Side-chain choices in a minibinder against a Corynebacterium oxidase-domain protein

The target is a pyridoxamine 5'-phosphate oxidase N-terminal domain-containing protein from Corynebacterium, and the sequence used may be just one domain of it.

Target sequence: MATLTDPMKEMISQQLPFLATVTDAKTLRPNLGPKRSLRVWDDHTLVYNENTGRQHYENLREGSLAAVAVVDWAELDGYRFIGPAEIHRTGPVWDACLAYAEAHGYAPPKAGVLIHVQQIYTLMIGAHAGELIDSDDPDYRV

The site spans strand residues, including Phe18, Asn31, Leu32, Pro34, Val71 and Leu76, and loop residues, including Arg29, Trp73, Leu123 and Ile125. An 80-residue minibinder faces it, chiefly with its second and third helices.

Starting binder: SPLATEEQVQEAIEFIEDLMSDEELTPDAREMLQFFKGMVESGEMTPLQIAFMRYIIRMLMGNANDDDAAALAAAADDDH

The predicted pose of the binder on its target:
Amino acid sequence: MATLTDPMKEMISQQLPFLATVTDAKTLRPNLGPKRSLRVWDDHTLVYNENTGRQHYENLREGSLAAVAVVDWAELDGYRFIGPAEIHRTGPVWDACLAYAEAHGYAPPKAGVLIHVQQIYTLMIGAHAGELIDSDDPDYRV
Amino acid sequence: SPLATEEQVQEAIEFIEDLMSDEELTPDAREMLQFFKGMVESGEMTPLQIAFMRYIIRMLMGNANDDDAAALAAAADDDH
């Protein structure tokens, strides 16, 4: 499990995140799009409100990993977070997603989705673009 | 850094519109591409920001590779 650093959490709070999922193992067709509700759950976990129950939801139910990208367009910096999803339609995660929707004046979601971050990659410009971050390495924990 | 020329902006728009012509494009993917098209149409992007955006789009759509990363690195060096 990878650790979200403070700069990562700040960027997630300020930028529009994008989610990518794939269909079955045979076709591996991507689905991708913005997820305005995506936010930090804890130091290792992201959460979003699943409002449509369509392609992302079906892909995740069938075992797709989730890939989340956030980009700072002014600084040409960013991160890609990768991990398995956990779908909640009752319980504390669901209750939190329902409260989030109410606080923003949105309709109730169809599910709350946790993303357990396992790998973090850079999206920075330069020779290190796309490299794996070891967020447990002291050189990367700043 | 100077902003992208009208020609560079138009090339970026055409790149995005070509991707949007896919009849199998999901509503989610269309929304993402519309977001990026709006960014380009703002006229406030540099050529380097546009190159980065194209890399990000390709990476998110599963088309990015080592050559794309190398091209972006080379573009960053030329911008200096």
């Amino acid at each position: 499990m990878a650790t979200l650093t403070d700069p990562m959490k700040e960027m997630i709070s300020q930028q529009l995140p994008f989610l990518a999922t794939v269909t079955d193992a045979k076709t591996l067709r991507p689905n991708l799009g913005p997820k305005r509700s995506l936010r930090v759950w804890d130091d290792h976990t992201l959460v979003y409100n699943e409002n449509t129950g369509r392609q992302h939801y079906e892909n995740l139910r069938e075992g797709s990993l989730a890939a989340v990208a956030v980009v700072d367009w002014a600084e040409l910096d960013g991160y890609r977070f990768i991990g398995p999803a956990e779908i909640h339609r009752t319980g504390p995660v669901w209750d939190a997603c329902l409260a989030y929707a109410e606080a923003h004046g949105y309709a109730p979601p169809k599910a709350g989705v946790l993303i357990h971050v396992q790998q973090i990659y850079t999206l920075m410009i330069g020779a290190h673009a796309g490299e794996l971050i070891d967020s447990d390495d002291p050189d990367y924990r700043v | 850094s100077p902003l992208a020329t009208e020609e560079q902006v138009q090339e970026a728009i055409e790149f995005i519109e070509d991707l949007m012509s896919d009849e199998e494009l999901t509503p989610d993917a269309r929304e993402m591409l519309q977001f990026f098209k709006g960014m380009v149409e703002s006229g406030e992007m540099t050529p380097l920001q546009i190159a980065f955006m194209r890399y990000i789009i390709r990476m998110l759509m599963g088309n990015a590779n080592d050559d794309d990363a190398a091209a972006l690195a080379a573009a960053a060096d030329d911008d200096h």

All structures and outcomes here are computed predictions, untested by experiment. Every substitution is in the binder, and each mutant is built on and compared with the baseline, the best design up to that point.

Problem: What does p.Ile56Phe, in the third helix, do to the starting design?

Solution: The mutant scores above the start and becomes the baseline. Isoleucine touches the target's Val71, Trp73 and Leu123; phenylalanine keeps these and also reaches Phe18 and Ala69. Binder Phe52 additionally meets target Ile125. The larger ring probably fills this hydrophobic patch more completely.

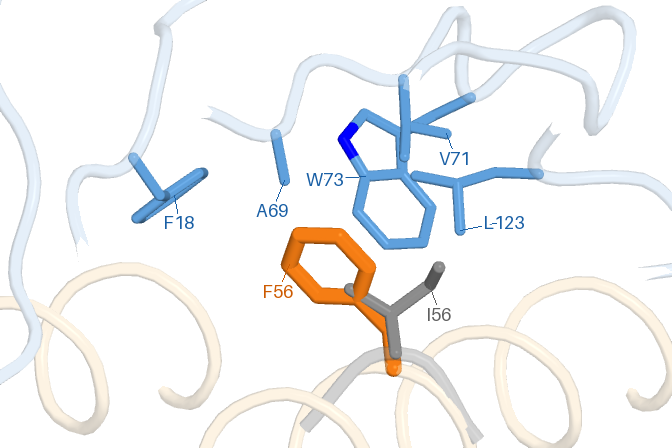
The p.Ile56Phe substitution, with the old side chain gray, the new one orange, and target Phe18, Ala69, Val71, Trp73 and Leu123 blue. These views use one predicted model apiece and draw its polar contacts as dashes; the description keeps to bonds found in a majority of the models.

Problem: How does p.Pro27Glu, at the start of the second helix, fare?

Solution: It scores about level with the baseline and is not kept. Proline has no consistent target contact, whereas glutamate forms a salt bridge with target Arg54. Water may compete for these charges, leaving little net benefit.

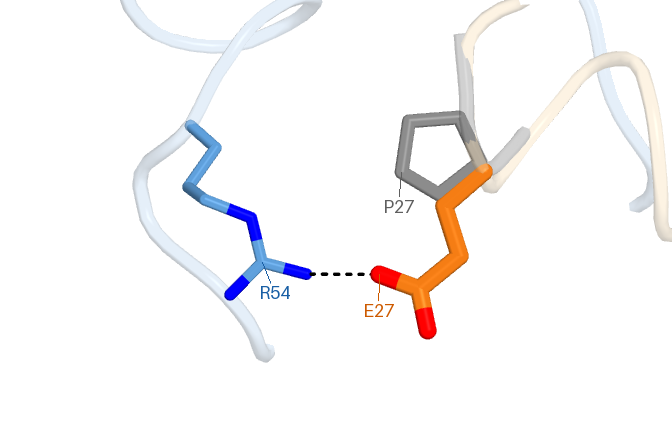
The p.Pro27Glu substitution with target Arg54.

Problem: What follows from p.Gln49Leu in the third helix?

Solution: The mutant scores far below the baseline and is dropped. Glutamine hydrogen-bonds to the backbone of target Trp73 while resting against Leu76. Leucine's side chain cannot make that bond, which suggests the amide helps position the helix. The mutant has no reliable predicted placement, so its own contacts are unknown.

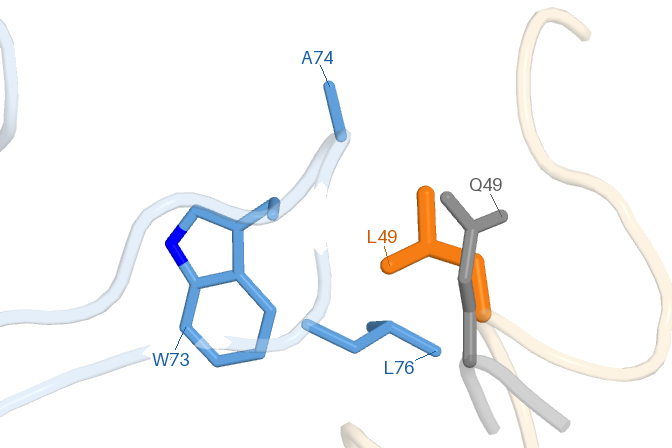
The p.Gln49Leu substitution with target Trp73, Ala74 and Leu76.

Problem: What is the effect of p.Glu24Arg, a charge reversal in the loop before the second helix?

Solution: The result is essentially a tie, and the baseline stands. Glutamate's salt bridge with target Arg29 disappears, and arginine finds no lasting partner. That bridge appears dispensable.

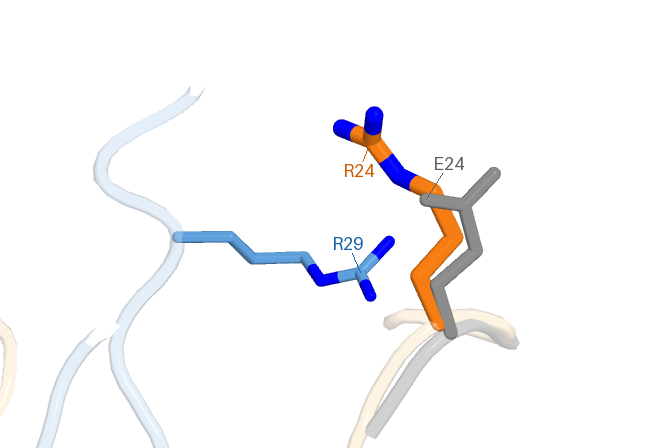
The p.Glu24Arg substitution with target Arg29.

Problem: How do p.Ala29Glu and p.Leu33Tyr in the second helix work with p.Asp79His in the fourth?

Solution: Together they score above the baseline, and all are carried forward. Binder Glu29 retains alanine's contact and backbone-to-backbone hydrogen bond with target Leu32, and adds a salt bridge to target Arg29. Positions 33 and 79 have no regular target contact before or after. The new bridge is a plausible explanation, but no mutant isolates it.

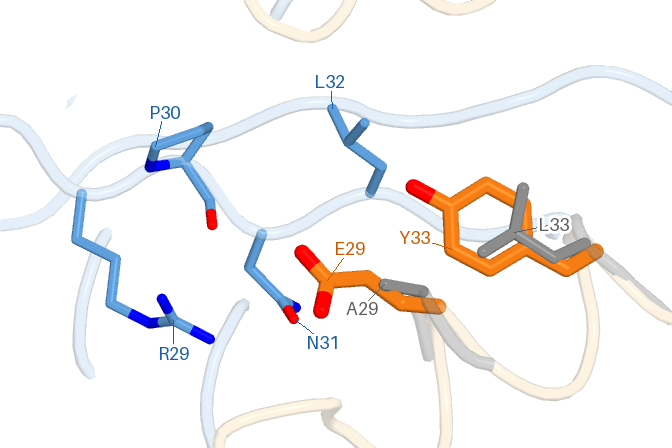
The p.Ala29Glu and p.Leu33Tyr substitutions with target Arg29, Pro30, Asn31 and Leu32.

Problem: What happens with p.Phe35Asn in the second helix and p.Met61Val in the third?

Solution: This pair scores far below the baseline and is discarded. Binder Phe35 normally covers target Leu16 and Phe18, and binder Met61 touches target Leu32. The mutant cannot be placed with confidence. Small, polar asparagine may leave a hydrophobic surface uncovered, and valine is shorter and less suited to a helix than methionine; either could contribute.

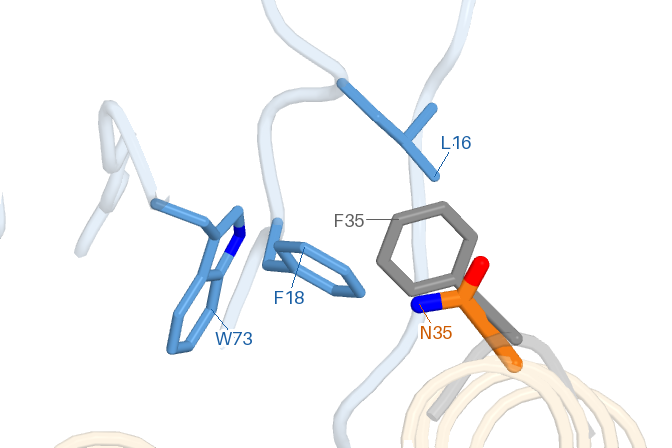
The p.Phe35Asn substitution with target Leu16, Phe18 and Trp73.

Problem: Where does the design stand with p.Asp28His and p.Glu29Trp in the second helix, plus p.Leu60Val in the third?

Solution: It scores far below the baseline, so none is kept. In the baseline, binder Asp28 hydrogen-bonds to target Asn31, binder Glu29 engages target Arg29 and Leu32, and binder Leu60 also touches Leu32. No dependable binding arrangement emerges. Lost charges, tryptophan's bulk or valine's shorter reach could each disturb the fit along this strand.

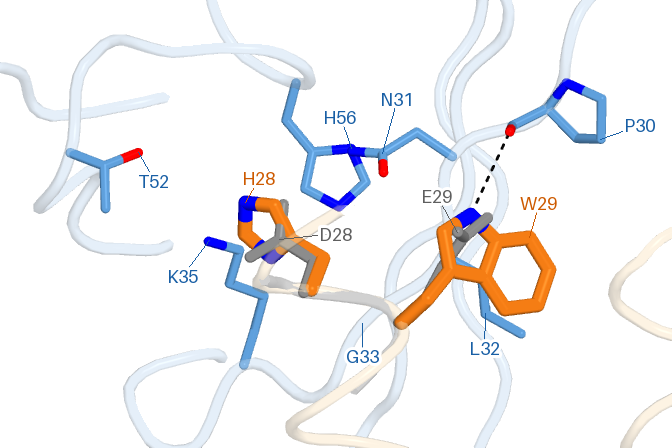
The p.Asp28His and p.Glu29Trp substitutions with target residues including Asn31, Leu32, Gly33 and Lys35.

Problem: How do p.Asp28Tyr and p.Met32Phe in the second helix combine with p.Met59Ile in the third?

Solution: The combination scores below the baseline and is set aside. Binder Tyr28 trades aspartate's bond to target Asn31 for contacts with Leu32, Gly33, Pro34 and His56, including new hydrogen bonds. Binder Phe32 adds target Gly33 to methionine's contacts, while binder Ile59 keeps target Arg80 but loses Leu123.

Meanwhile, binder Thr26 loses its hydrogen bond to target Asn31, and binder Glu29 loses its backbone bond and packing with target Leu32. The bulky rings may displace the helix, with the new contacts failing to repay those losses, though the substitutions cannot be judged separately.

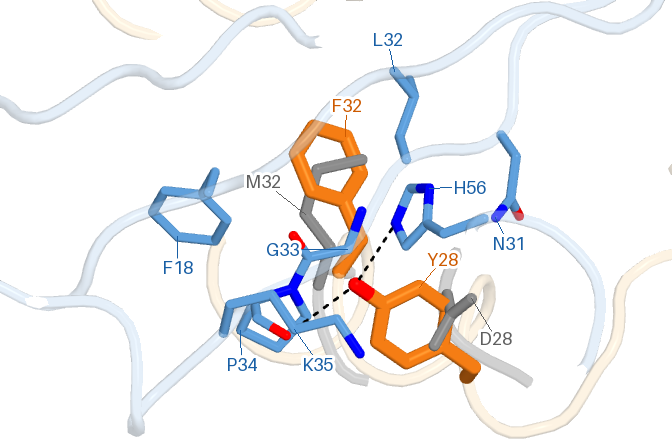
The p.Asp28Tyr and p.Met32Phe substitutions with target residues including Phe18, Asn31, Leu32, Gly33, Pro34 and His56.

Problem: What comes of p.Phe52Tyr in the third helix?

Solution: Tyrosine scores above phenylalanine and enters the baseline. The ring still lies against target Val71, Trp73, Leu76, Leu123 and Ile125, though no longer Met124, and the residue gains a hydrogen bond to the backbone of Leu123. The added hydroxyl probably helps by finding a polar partner while the ring stays in its hydrophobic surroundings.

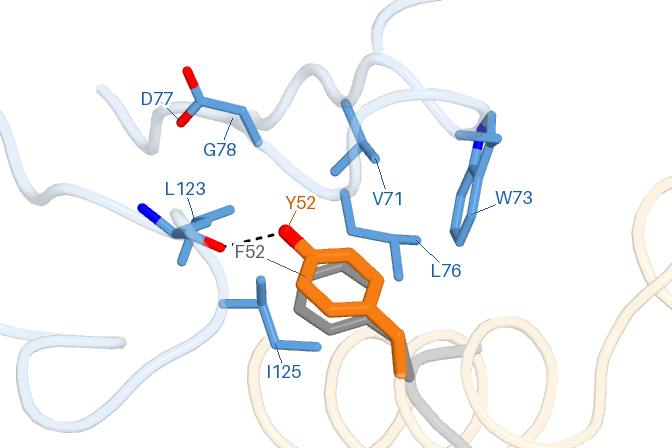
The p.Phe52Tyr substitution with target residues including Val71, Trp73, Leu76, Leu123 and Ile125.

Problem: What results from the loop substitution p.Thr26Val together with p.Glu31Asp and p.Phe36Trp in the second helix?

Solution: The mutant scores far below the baseline and goes no further. Beforehand, binder Thr26 hydrogen-bonds to target Asn31, binder Glu31 leans on target Pro34, and binder Phe36 meets target Phe18 and Trp73. Afterward, the predicted complex is too uncertain to read. Valine lacks the hydroxyl, aspartate is shorter and tryptophan may crowd its neighbors, but their shares of the loss are unknown.

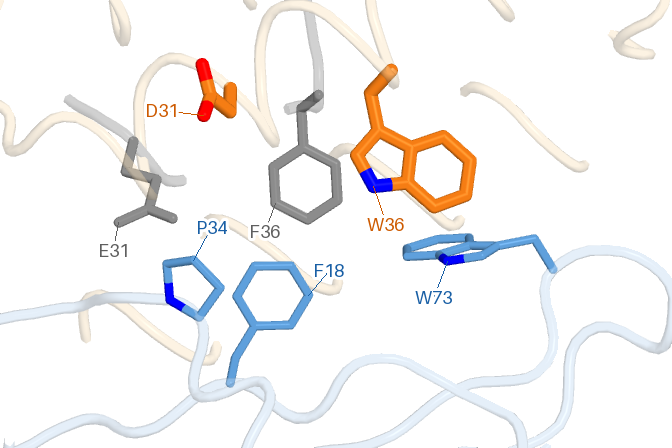
The p.Phe36Trp and p.Glu31Asp substitutions with target Phe18, Pro34 and Trp73.

Problem: How does the loop substitution p.Glu24Arg behave on the present baseline?

Solution: It again scores about the same and is not adopted. The salt bridge to target Arg29 gives way to a backbone hydrogen bond and side-chain contact with that residue, bringing like charges close. These effects may offset each other, or the position may simply matter little.

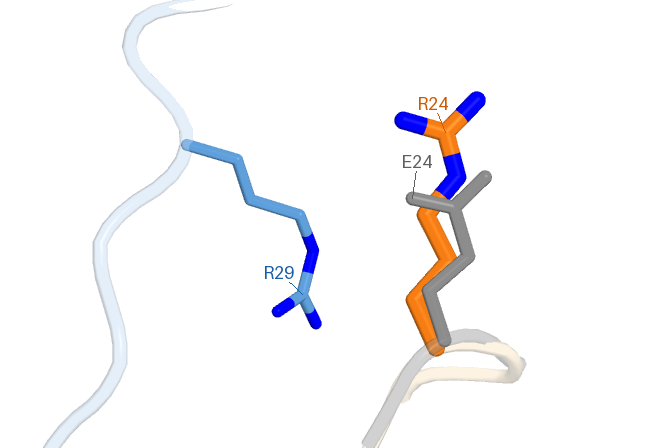
The p.Glu24Arg substitution beside target Arg29.

Problem: What does p.Leu25Val do in the same loop?

Solution: The score hardly moves, and leucine stays. Leucine only grazes target Arg29, and valine has no persistent contact. Binder Asp22 also loses its salt bridge to Arg29, while binder Glu29 gains a hydrogen bond to the backbone of target Leu32. The loop seems to tolerate such small rearrangements.

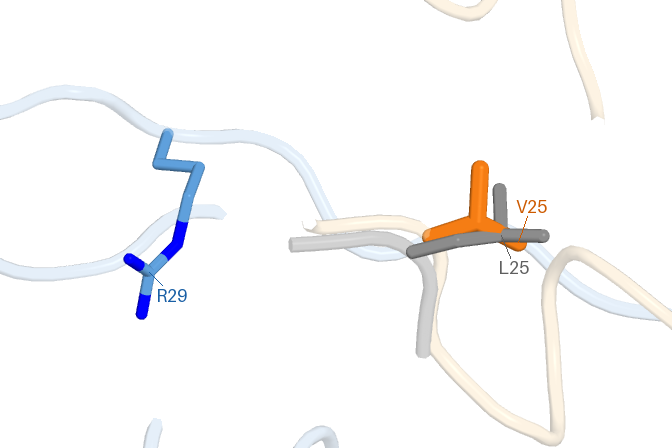
The p.Leu25Val substitution with target Arg29.

Problem: How does the third helix respond to p.Tyr55Trp with p.Met61Arg?

Solution: The pair scores above the baseline, and both are kept. Binder Tyr55 touches target Ala129 and hydrogen-bonds to the backbone of Gly130. Tryptophan gives up that bond but spreads across Leu123, Ala129 and Gly130. Binder Arg61 contacts target Leu32, as methionine does. Broader coverage by the indole ring could explain the gain, although arginine may contribute too.

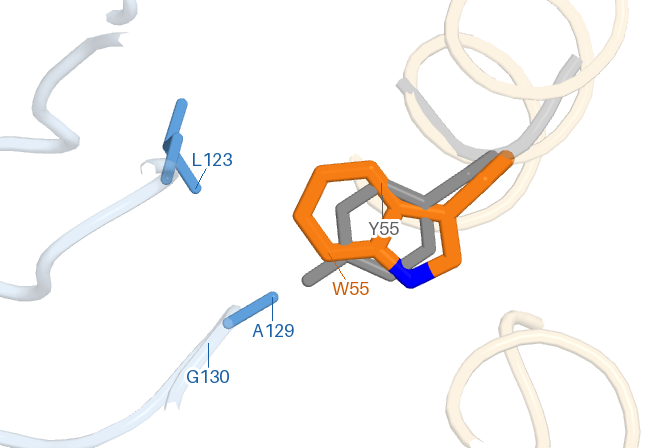
The p.Tyr55Trp substitution with target Leu123, Ala129 and Gly130.

Problem: What happens when p.Phe35Leu and p.Phe36Tyr in the second helix accompany p.Tyr52Phe in the third?

Solution: The design scores far below the baseline, which remains unchanged. Binder Leu35 keeps target Phe18 but exchanges Leu16 for Pro34, and binder Tyr36 retains Phe18 and Trp73. Binder Phe52 loses the hydrogen bond to the backbone of target Leu123, and binder Phe56 slips off target Phe18. Reversing the earlier gain at position 52 probably accounts for some of the drop, and altered packing around Phe18 may add to it.

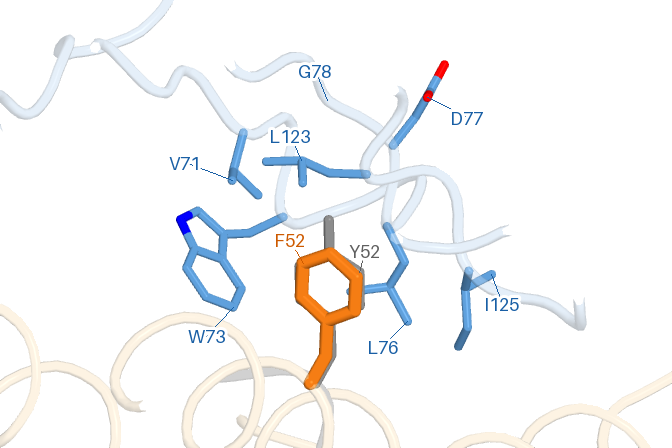
The p.Tyr52Phe substitution with target residues including Val71, Trp73, Leu76, Leu123 and Ile125.

Problem: What is the effect of p.Ala51Val in the third helix?

Solution: The mutant scores on a par with the baseline and is not retained. Neither residue makes a sustained target contact, so the extra bulk apparently has nothing there to engage.

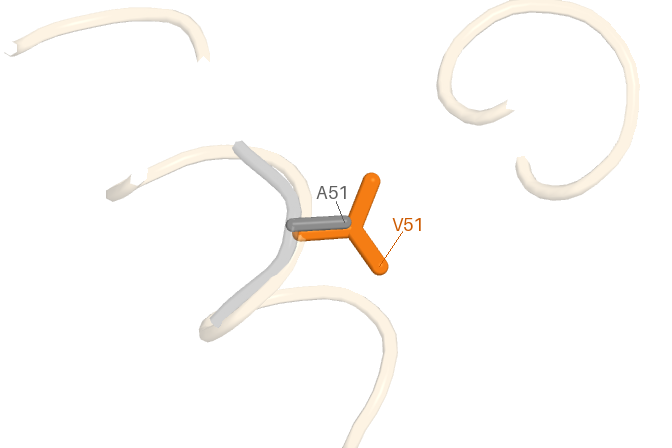
The p.Ala51Val substitution, with no target residue close enough to be drawn.

Problem: How does p.Pro27Glu, in the second helix, fare on the present baseline?

Solution: Once more the scores are about even, so proline remains. Its faint contact with target Arg54 becomes a salt bridge, which shows no clear benefit in either setting.

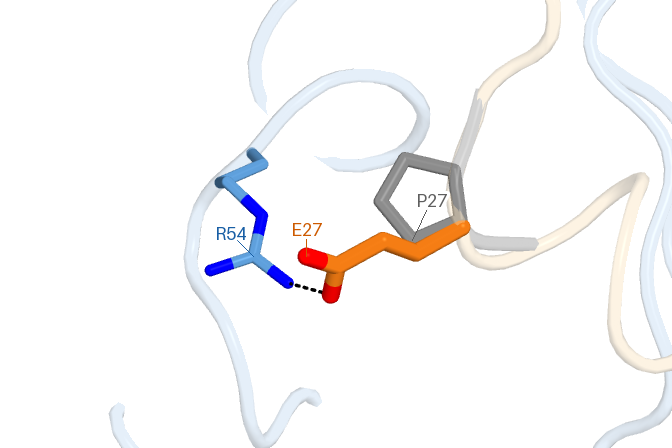
The p.Pro27Glu substitution beside target Arg54.

Problem: What follows from p.Arg58Lys in the third helix?

Solution: Lysine scores much like arginine and is not kept. The positive charge is preserved, and neither side chain regularly meets the target. A new contact between binder Ala73 and target Gly126 brings no evident advantage.

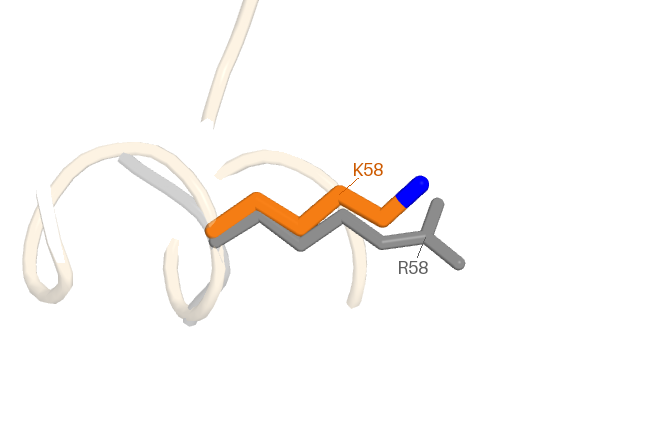
The p.Arg58Lys substitution, with no target residue near enough to be drawn.

Problem: What does p.Glu24Asp do in the loop before the second helix?

Solution: It scores about level, leaving the baseline in place. The shorter aspartate keeps the backbone hydrogen bond to target Arg29 but loses the salt bridge. As with arginine here, the bridge seems optional.

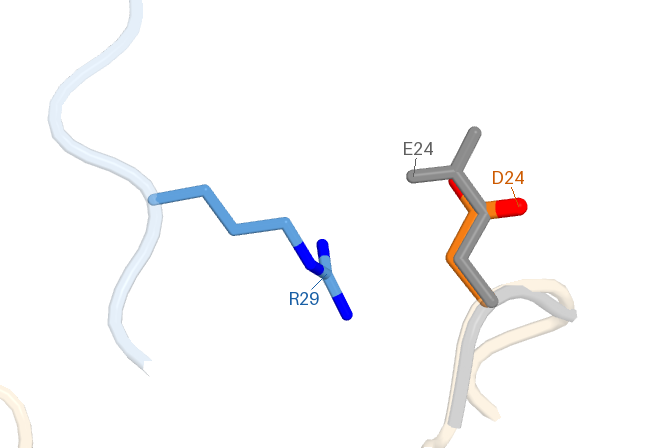
The p.Glu24Asp substitution with target Arg29.

Problem: How do p.Tyr33Gln in the second helix and p.Leu72Asn in the fourth perform?

Solution: They score about the same as the baseline and are not adopted. Binder Tyr33 and Leu72 merely brush target Leu32 and Ile125, respectively, and their replacements make no stable contact. Binder Asp28 gains a salt bridge to target Lys35, while the links from binder Glu24 to target Arg29 and binder Ala76 to target Ile125 weaken or vanish. Both substituted positions look peripheral.

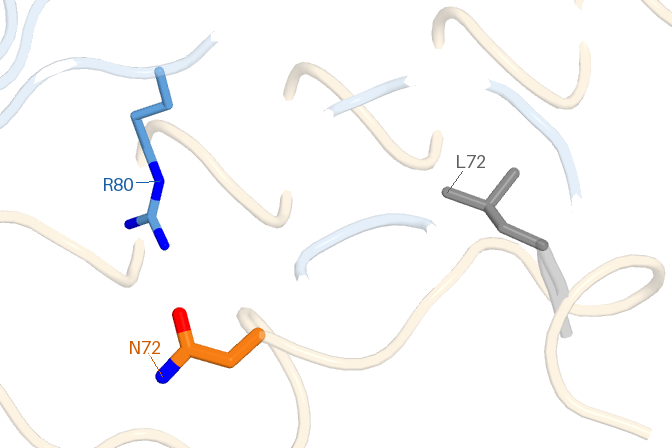
The p.Leu72Asn substitution with target Arg80, the old binder laid onto the new pose.

The best design overall carries p.Ala29Glu, p.Leu33Tyr, p.Phe52Tyr, p.Tyr55Trp, p.Ile56Phe, p.Met61Arg and p.Asp79His. It scores far above the start, and its interface is predicted with confidence.

Final binder: SPLATEEQVQEAIEFIEDLMSDEELTPDEREMYQFFKGMVESGEMTPLQIAYMRWFIRMLRGNANDDDAAALAAAADDHH

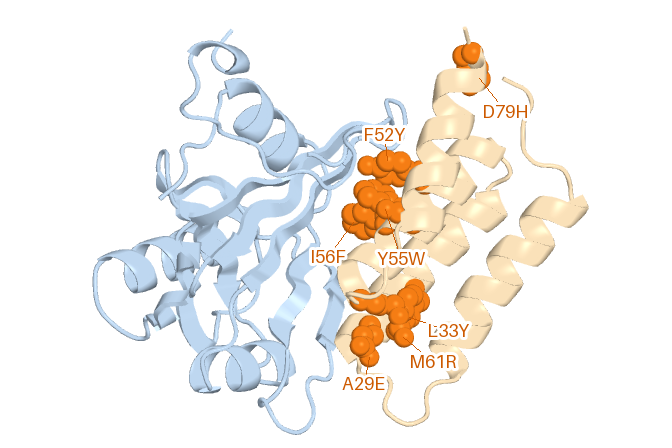
The whole final complex, with the target pale blue, the binder pale orange and side chains that differ from the start as orange spheres.

The predictions favor aromatic coverage of the target's hydrophobic surface around Phe18, Val71, Trp73 and Leu123. Phenylalanine at binder position 56 and tyrosine at 52 have the clearest support, each from a single substitution. Binder Trp55 extends this coverage, though it is tested only alongside Arg61. Binder Met32, Phe35 and Phe36 complete the packing around target Phe18, and every combination altering them scores below its baseline.

They also favor well-placed hydrogen bonds: binder Gln49 and Tyr52 to the backbones of target Trp73 and Leu123 and, on evidence from combinations, binder Thr26, Asp28 and Glu29 to target Asn31 and Leu32. Leucine at binder position 49 is best avoided, and bulky rings at 28 or 29 are suspect. Salt bridges from binder positions 24 and 27 make little predicted difference, as do the substitutions tried at 25, 51 and 58.